Minibinder variants against a DUF1870 domain-containing protein

The target is a DUF1870 domain-containing protein from Halomonadaceae: MNAKELQALRKMLMLDVSEAAEIIGGVSKRSWQYWEAGRSPVPDDVEDKMLGLLTQRQYLMDEIEAKLDKEGDTISVPFYVHHAEFSEANPGKGILPWRISQSVAAELYANNLVNLK

The starting minibinder is: FFDMLNKEDLRAALRYLYLKRLVRQYRKTGDPDVGREIVATARIVQGEAASIIASTENPRIRAFFQEVYAEAREFERLAQ

Modelled complex:
């Protein structure tokens, strides 16, 4: 994984640099910025975690699209602007599941498959 | 579960999820170009899944890719 691929995946997952650095990298924001700038190579364990999150995202996309096929394509998907709202609806889930839910909801809306609520 | 997978297993899972999206598109449109891509992709997925099934020591990973293999084989037949 190169620097541009890391930044592209982080943005597609809707993660802030600080969130990615702390939760995925276990590093400072500055260390993560060096990876995205191409000033330091992306560690293999960071690449593995990012690909795992991408896979979780694509799995959730598939589950929702399968439901849409069964239910006639007109549903509303929640978009949790704030983590606190997500946490109330999804006890025990942290920042990464919240950001994945935002990322998936946004893509489904952009594809005209769902409304946001 | 996906945090348990190594890079090669994750690439295989991603290709399988792409294959499922192609099949969904094919069922809606009948597009023969999509059908040809399903056949090609399904064969790659079968090979990747078979390799993982043979090499993994984790029974949950093996079970997941056994289902992937079976579905990819069915999708190949669907698009023939």

All structures and binding outcomes here are computed predictions, with no experimental measurement behind them.

Does a design with the binder mutations L10F and S51D retain less affinity than the start? Yes, far less is predicted. The binder's Leu10 rests against target Leu51, Gly52 and Thr55, while its Ser51, on the second helix, has no lasting target contact. The variant cannot be placed reliably, so contacts cannot tell which mutation matters. The start remains the working design.

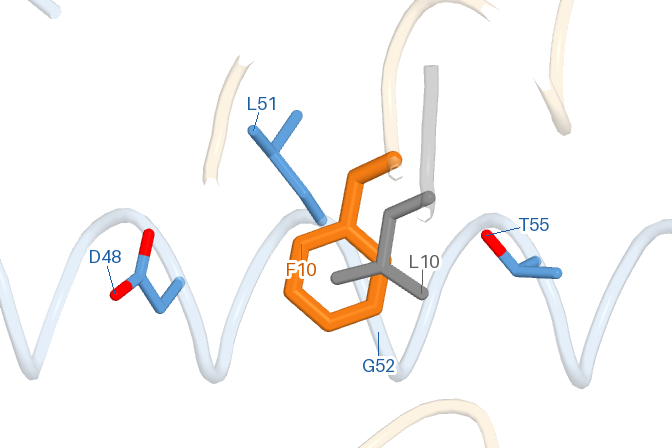
L10F near target Leu51, Gly52 and Thr55, with the old side chain gray, the new one orange and target residues blue. Throughout, dashed lines are the polar contacts of just the one model drawn; the text counts only contacts that most of the models share.

Do L14R and L17Y bring about stronger binding than the working design's? Yes, stronger binding is predicted, and both carry forward. On the binder's first helix, Arg14 keeps leucine's packing against target Leu54, Thr55 and Gln58 and adds a hydrogen bond to Thr55. Tyr17 likewise keeps contact with target Gln58, Tyr59 and Asp62, a partly polar patch that may suit its ring and hydroxyl. Either mutation could supply the gain.

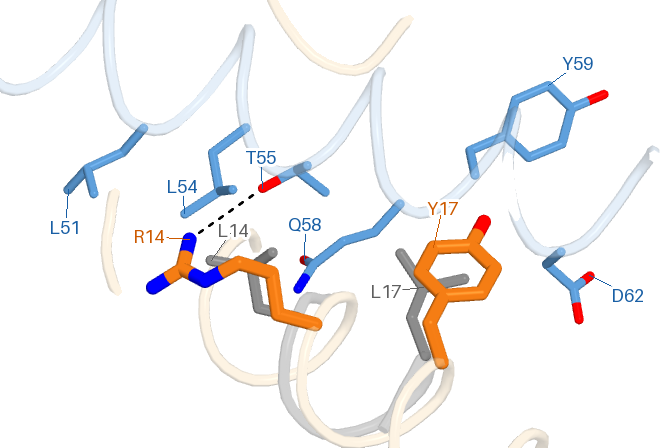
L14R and L17Y beside target Leu54, Thr55, Gln58, Tyr59 and Asp62.

F2T with Y17S: good idea or bad idea for binding? Bad idea; predicted binding drops sharply. The binder's Phe2, in a loop, lies against target Thr55, Gln56 and Tyr59, sharing that tyrosine with binder Tyr17. Small polar replacements probably cannot cover the same surface, though no dependable complex emerges to show it.

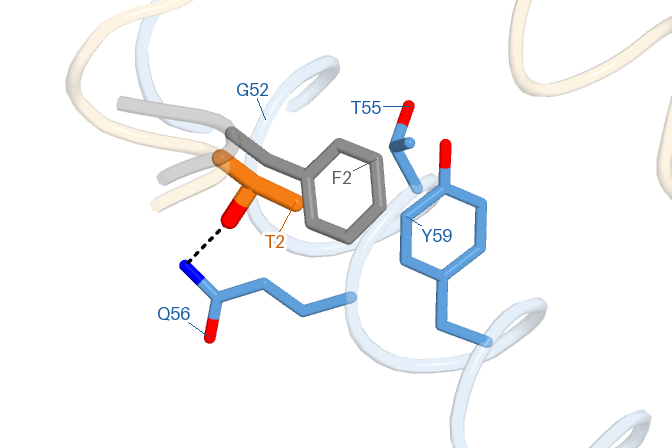
F2T near target Thr55, Gln56 and Tyr59.

Is the design with Y17W and R24Y better, worse or tied? Worse, by a wide predicted margin, and its placement is uncertain. The binder's Arg24 forms salt bridges with target Asp62 and Asp69, which neutral tyrosine cannot do. Tryptophan may also be too bulky at binder position 17, but the two effects cannot be separated.

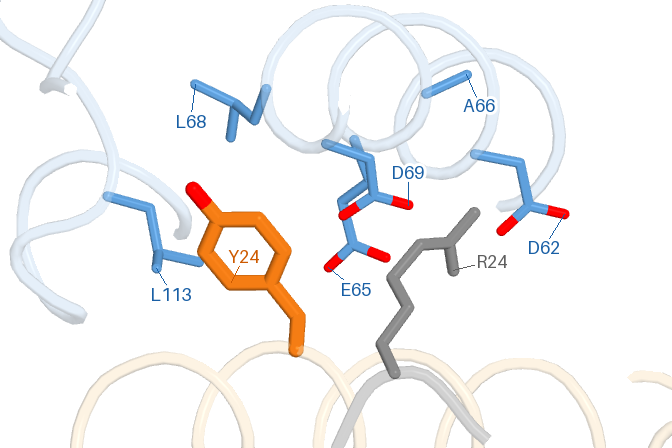
R24Y near target Asp62, Glu65 and Asp69.

Are Y17H and R21I deleterious to binding? Yes, the pair is predicted to be severely deleterious. Isoleucine cannot reproduce the salt bridges from binder Arg21 to target Glu65 and Glu107, and histidine offers a smaller ring than binder Tyr17. Either could matter, but the modelled complex is too uncertain to say.

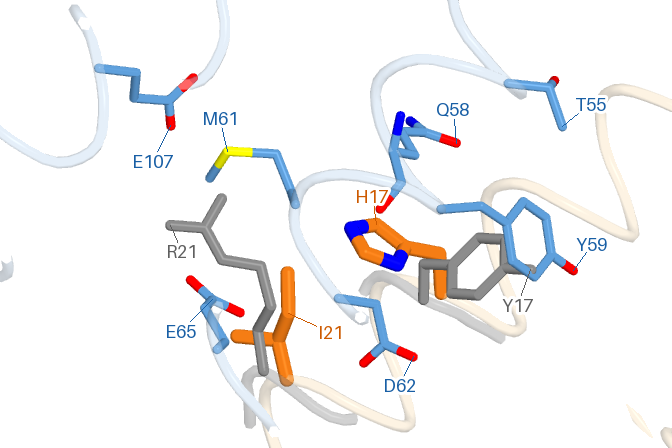
Y17H and R21I beside target Gln58, Tyr59, Asp62, Glu65 and Glu107.

Should K7E and L10F go into affinity maturation? No; they seem to undermine predicted binding badly, leaving no trustworthy bound arrangement. The binder's Lys7 pairs with target Glu47 and Asp48, so glutamate there would probably be repelled. Phenylalanine at binder position 10 may also fit poorly against the target helix.

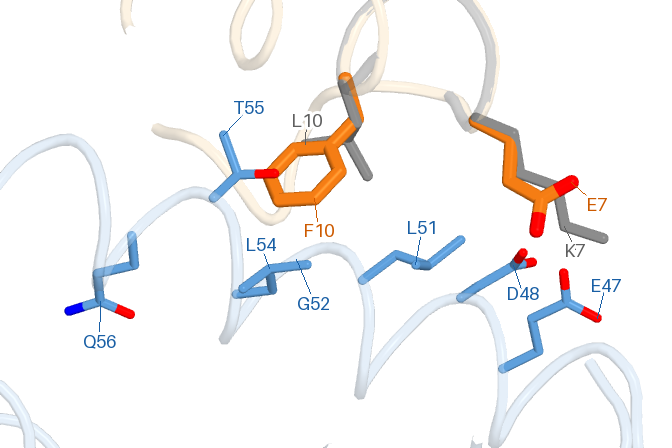
K7E and L10F, laid onto the earlier design's pose, near target Glu47, Asp48, Leu51 and Thr55.

Does the design with K7R and R14L retain less affinity than the working design? No, it is predicted to hold more, and it becomes the working design. Binder Arg7 keeps the salt bridges to target Glu47 and Asp48, reaches the side chain and backbone of Asp44, and leans on Leu51. Binder Leu14 gives up the hydrogen bond to target Thr55 but preserves the packing. Arginine's reach may help, although neither mutation is tested alone.

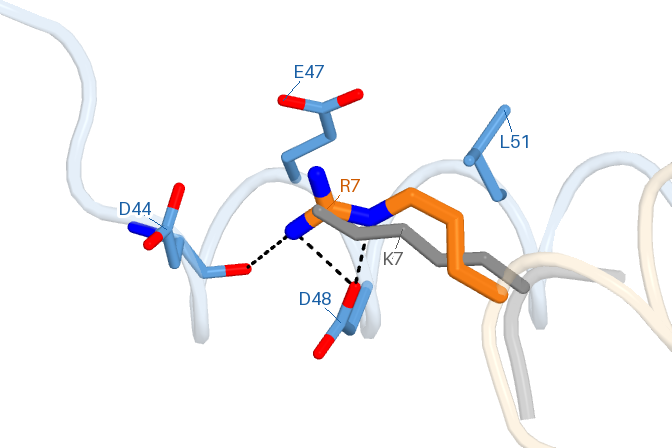
K7R among target Asp44, Glu47, Asp48 and Leu51.

Do Y17N and K20Y bring about stronger binding? No, predicted binding weakens greatly, with no convincing fit to the target. The binder loses both the Tyr17 ring and the Lys20 charge that pairs with target Asp62. Both original residues touch that aspartate, so the mutations may loosen the same patch.

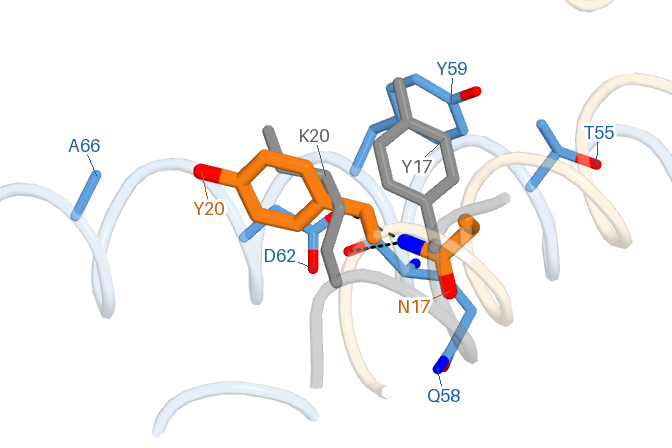
Y17N and K20Y near target Gln58, Tyr59 and Asp62.

R7K with L10S: good idea or bad idea? Good idea; predicted affinity rises, and both mutations join the working design. Binder Lys7 loses target Asp44, keeps its salt bridge to Glu47 and makes a backbone hydrogen bond to Asp48. Binder Ser10 touches only target Leu51, giving up Gly52 and Thr55, while binder Arg11 now also settles against that leucine. Serine may make room for its neighbor, but the contacts do not clearly explain the gain.

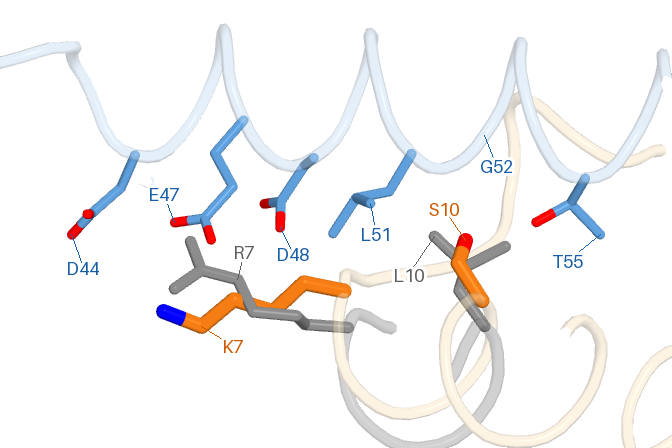
R7K and L10S beside target Asp44, Glu47, Asp48, Leu51 and Thr55.

How does the design with S10L and L14T rate: better, worse or tie? Worse, and the predicted gap is large. Binder Leu10 regains target Gly52 and Thr55. Binder Thr14 hydrogen-bonds to target Thr55 but packs only against Leu54, losing Gln58. Since leucine at position 10 appears in earlier working designs, the shorter side chain at 14 is a plausible contributor.

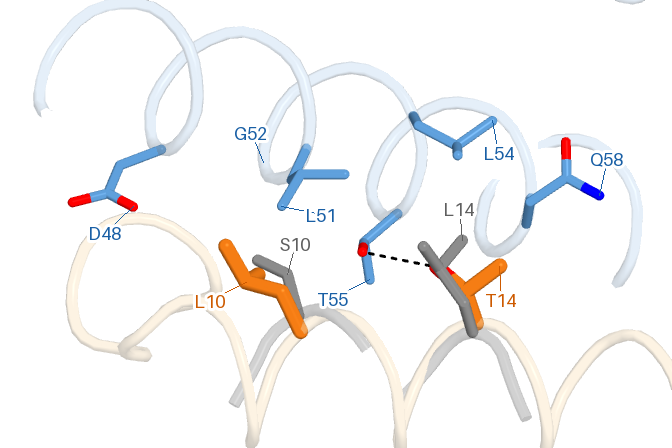
S10L and L14T near target Leu51, Gly52, Leu54, Thr55 and Gln58.

Are K7R and S10Y deleterious to binding? Yes, they are predicted to be. Binder Arg7 again bridges to target Asp44, Glu47 and Asp48, and binder Tyr10 covers target Leu51, Gly52 and Thr55. Meanwhile binder Arg11 loses its packing against target Leu51. That loss may matter; added contacts alone do not ensure a better design.

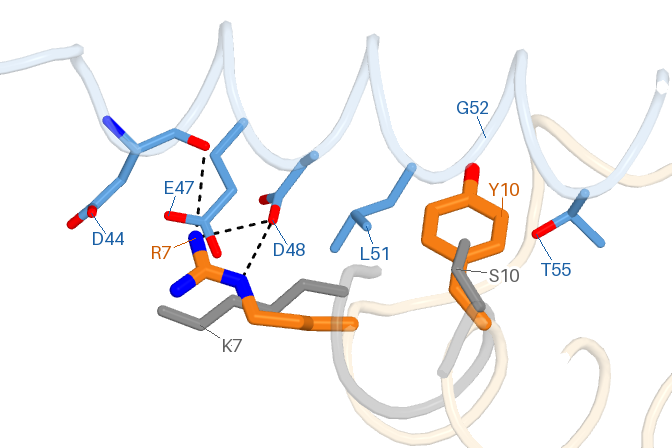
K7R and S10Y beside target Asp44, Glu47, Asp48, Leu51 and Thr55.

Should R11L and Y17K go into affinity maturation? No; they seem to cut predicted binding steeply. Binder Leu11 lacks arginine's salt bridge to target Glu47 and only grazes Leu51. Binder Lys17 still meets target Gln58 and Asp62 but loses Tyr59, and binder Arg21 no longer pairs with target Glu107. Lost charge pairing and lost aromatic packing may both contribute.

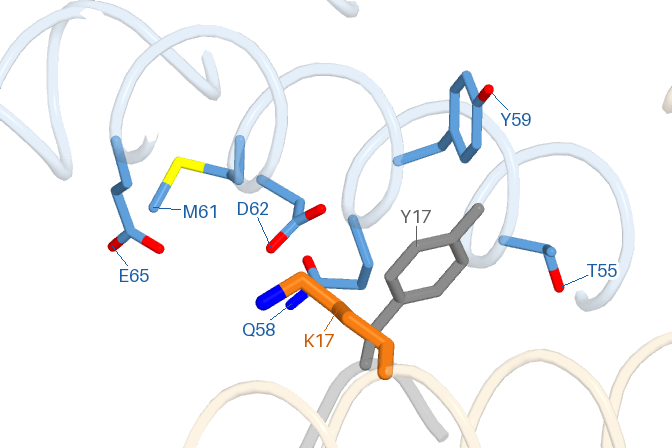
Y17K near target Gln58, Tyr59 and Asp62.

Does the design with R21K and R24K retain less affinity? Yes, it is predicted to retain less. Binder Lys21 loses the salt bridges to target Glu65 and Glu107, and binder Lys24 keeps target Asp69 but loses Asp62 and Glu65. The charge is unchanged, which suggests that arginine's length and broad guanidinium group matter for engaging several acids at once.

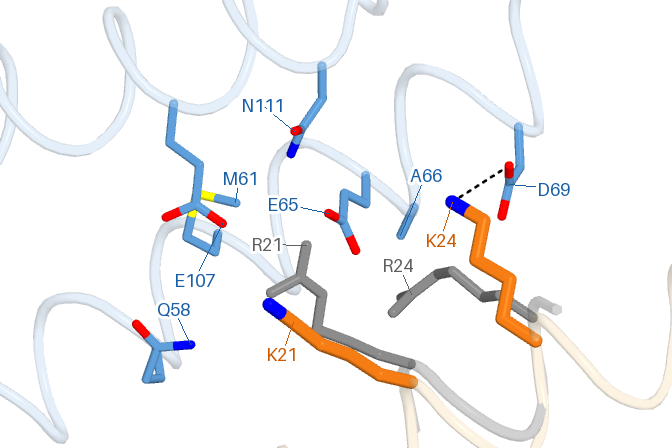
R21K and R24K near target Glu65, Asp69 and Glu107.

Do R11A and L14R bring about stronger binding? No, modelled binding is far weaker. Binder Ala11 loses arginine's hold on target Glu47 and Leu51. Binder Arg14 hydrogen-bonds to target Thr55 and the Leu51 backbone but leaves Gln58. Because L14R was part of an earlier gain, suspicion falls on the loss of Arg11, though the surrounding sequence now differs.

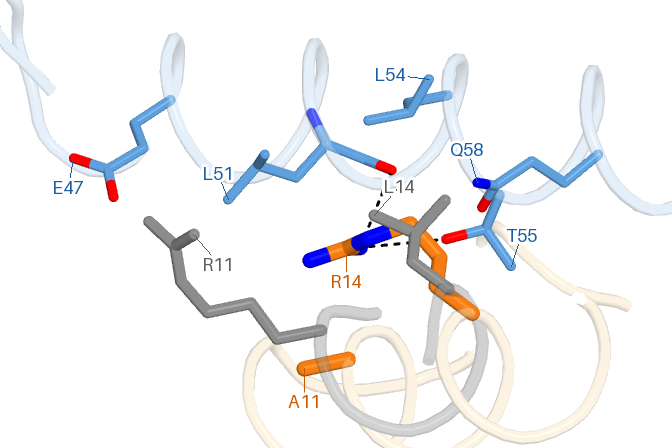
R11A and L14R beside target Glu47, Leu51, Leu54, Thr55 and Gln58.

K7H with R21H: good idea or bad idea? Bad idea; predicted binding falls a long way. Binder His7 trades a salt bridge with target Glu47 for a hydrogen bond, while binder His21 loses both of arginine's bridges and merely brushes target Glu65. Short and mostly uncharged, histidine is probably a poor partner for these acids.

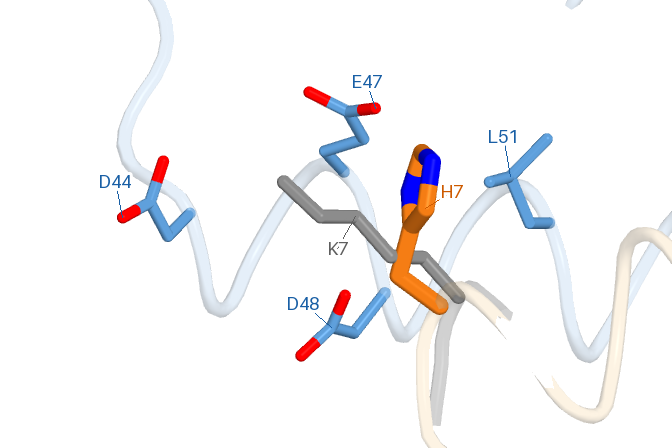
K7H near target Asp44, Glu47, Asp48 and Leu51.

Better, worse or tie for S10M with K28Y? Far worse, in the prediction. Binder Met10 touches target Asp48 as well as Leu51, but binder Arg11 loses target Leu51 and binder Arg24 loses its salt bridge to target Asp62. Binder position 28 scarcely reaches target Asp69 with either side chain, so the harm may come through these indirect losses.

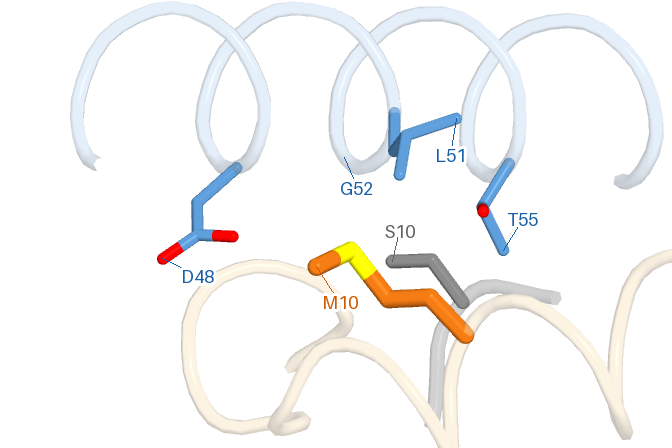
S10M near target Asp48, Leu51, Gly52 and Thr55.

The best design overall differs from the start by L10S and L17Y, and is predicted to bind far better, with a confidently modelled interface: FFDMLNKEDSRAALRYYYLKRLVRQYRKTGDPDVGREIVATARIVQGEAASIIASTENPRIRAFFQEVYAEAREFERLAQ

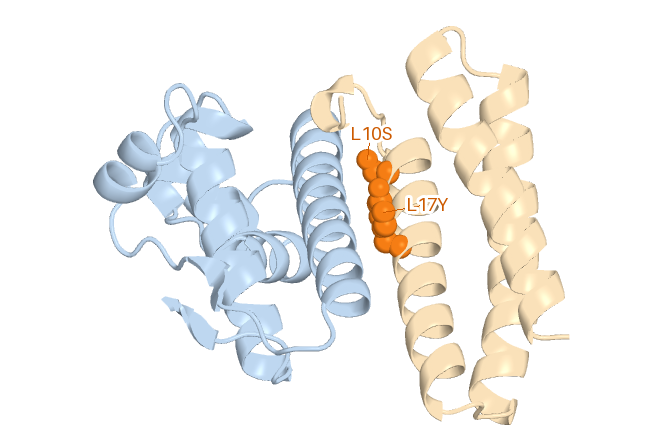
The final complex, with the target pale blue, the binder pale orange and the side chains from L10S and L17Y as orange spheres.

The predictions favor a binder helix with packing residues in the middle and positive charges toward both ends. At one end, binder Lys7 and Arg11 pair with target Glu47, and arginine is also workable at position 7. At the other, binder Lys20, Arg21 and Arg24 engage target Asp62, Glu65, Asp69 and Glu107, with the two arginines preferred over two lysines. In between, binder Leu14 covers target Leu54, Thr55 and Gln58, while binder Tyr17 and the loop's Phe2 bring aromatic rings to target Tyr59. A small serine at binder position 10 appears to suit the space beside Arg11.

Because the mutations come in pairs, each single-position preference is an inference. With that limit, the predictions favor avoiding the removal or reversal of these positive charges, aromatic residues or methionine at position 10, a short polar residue at 2 or 14, and replacement of Tyr17.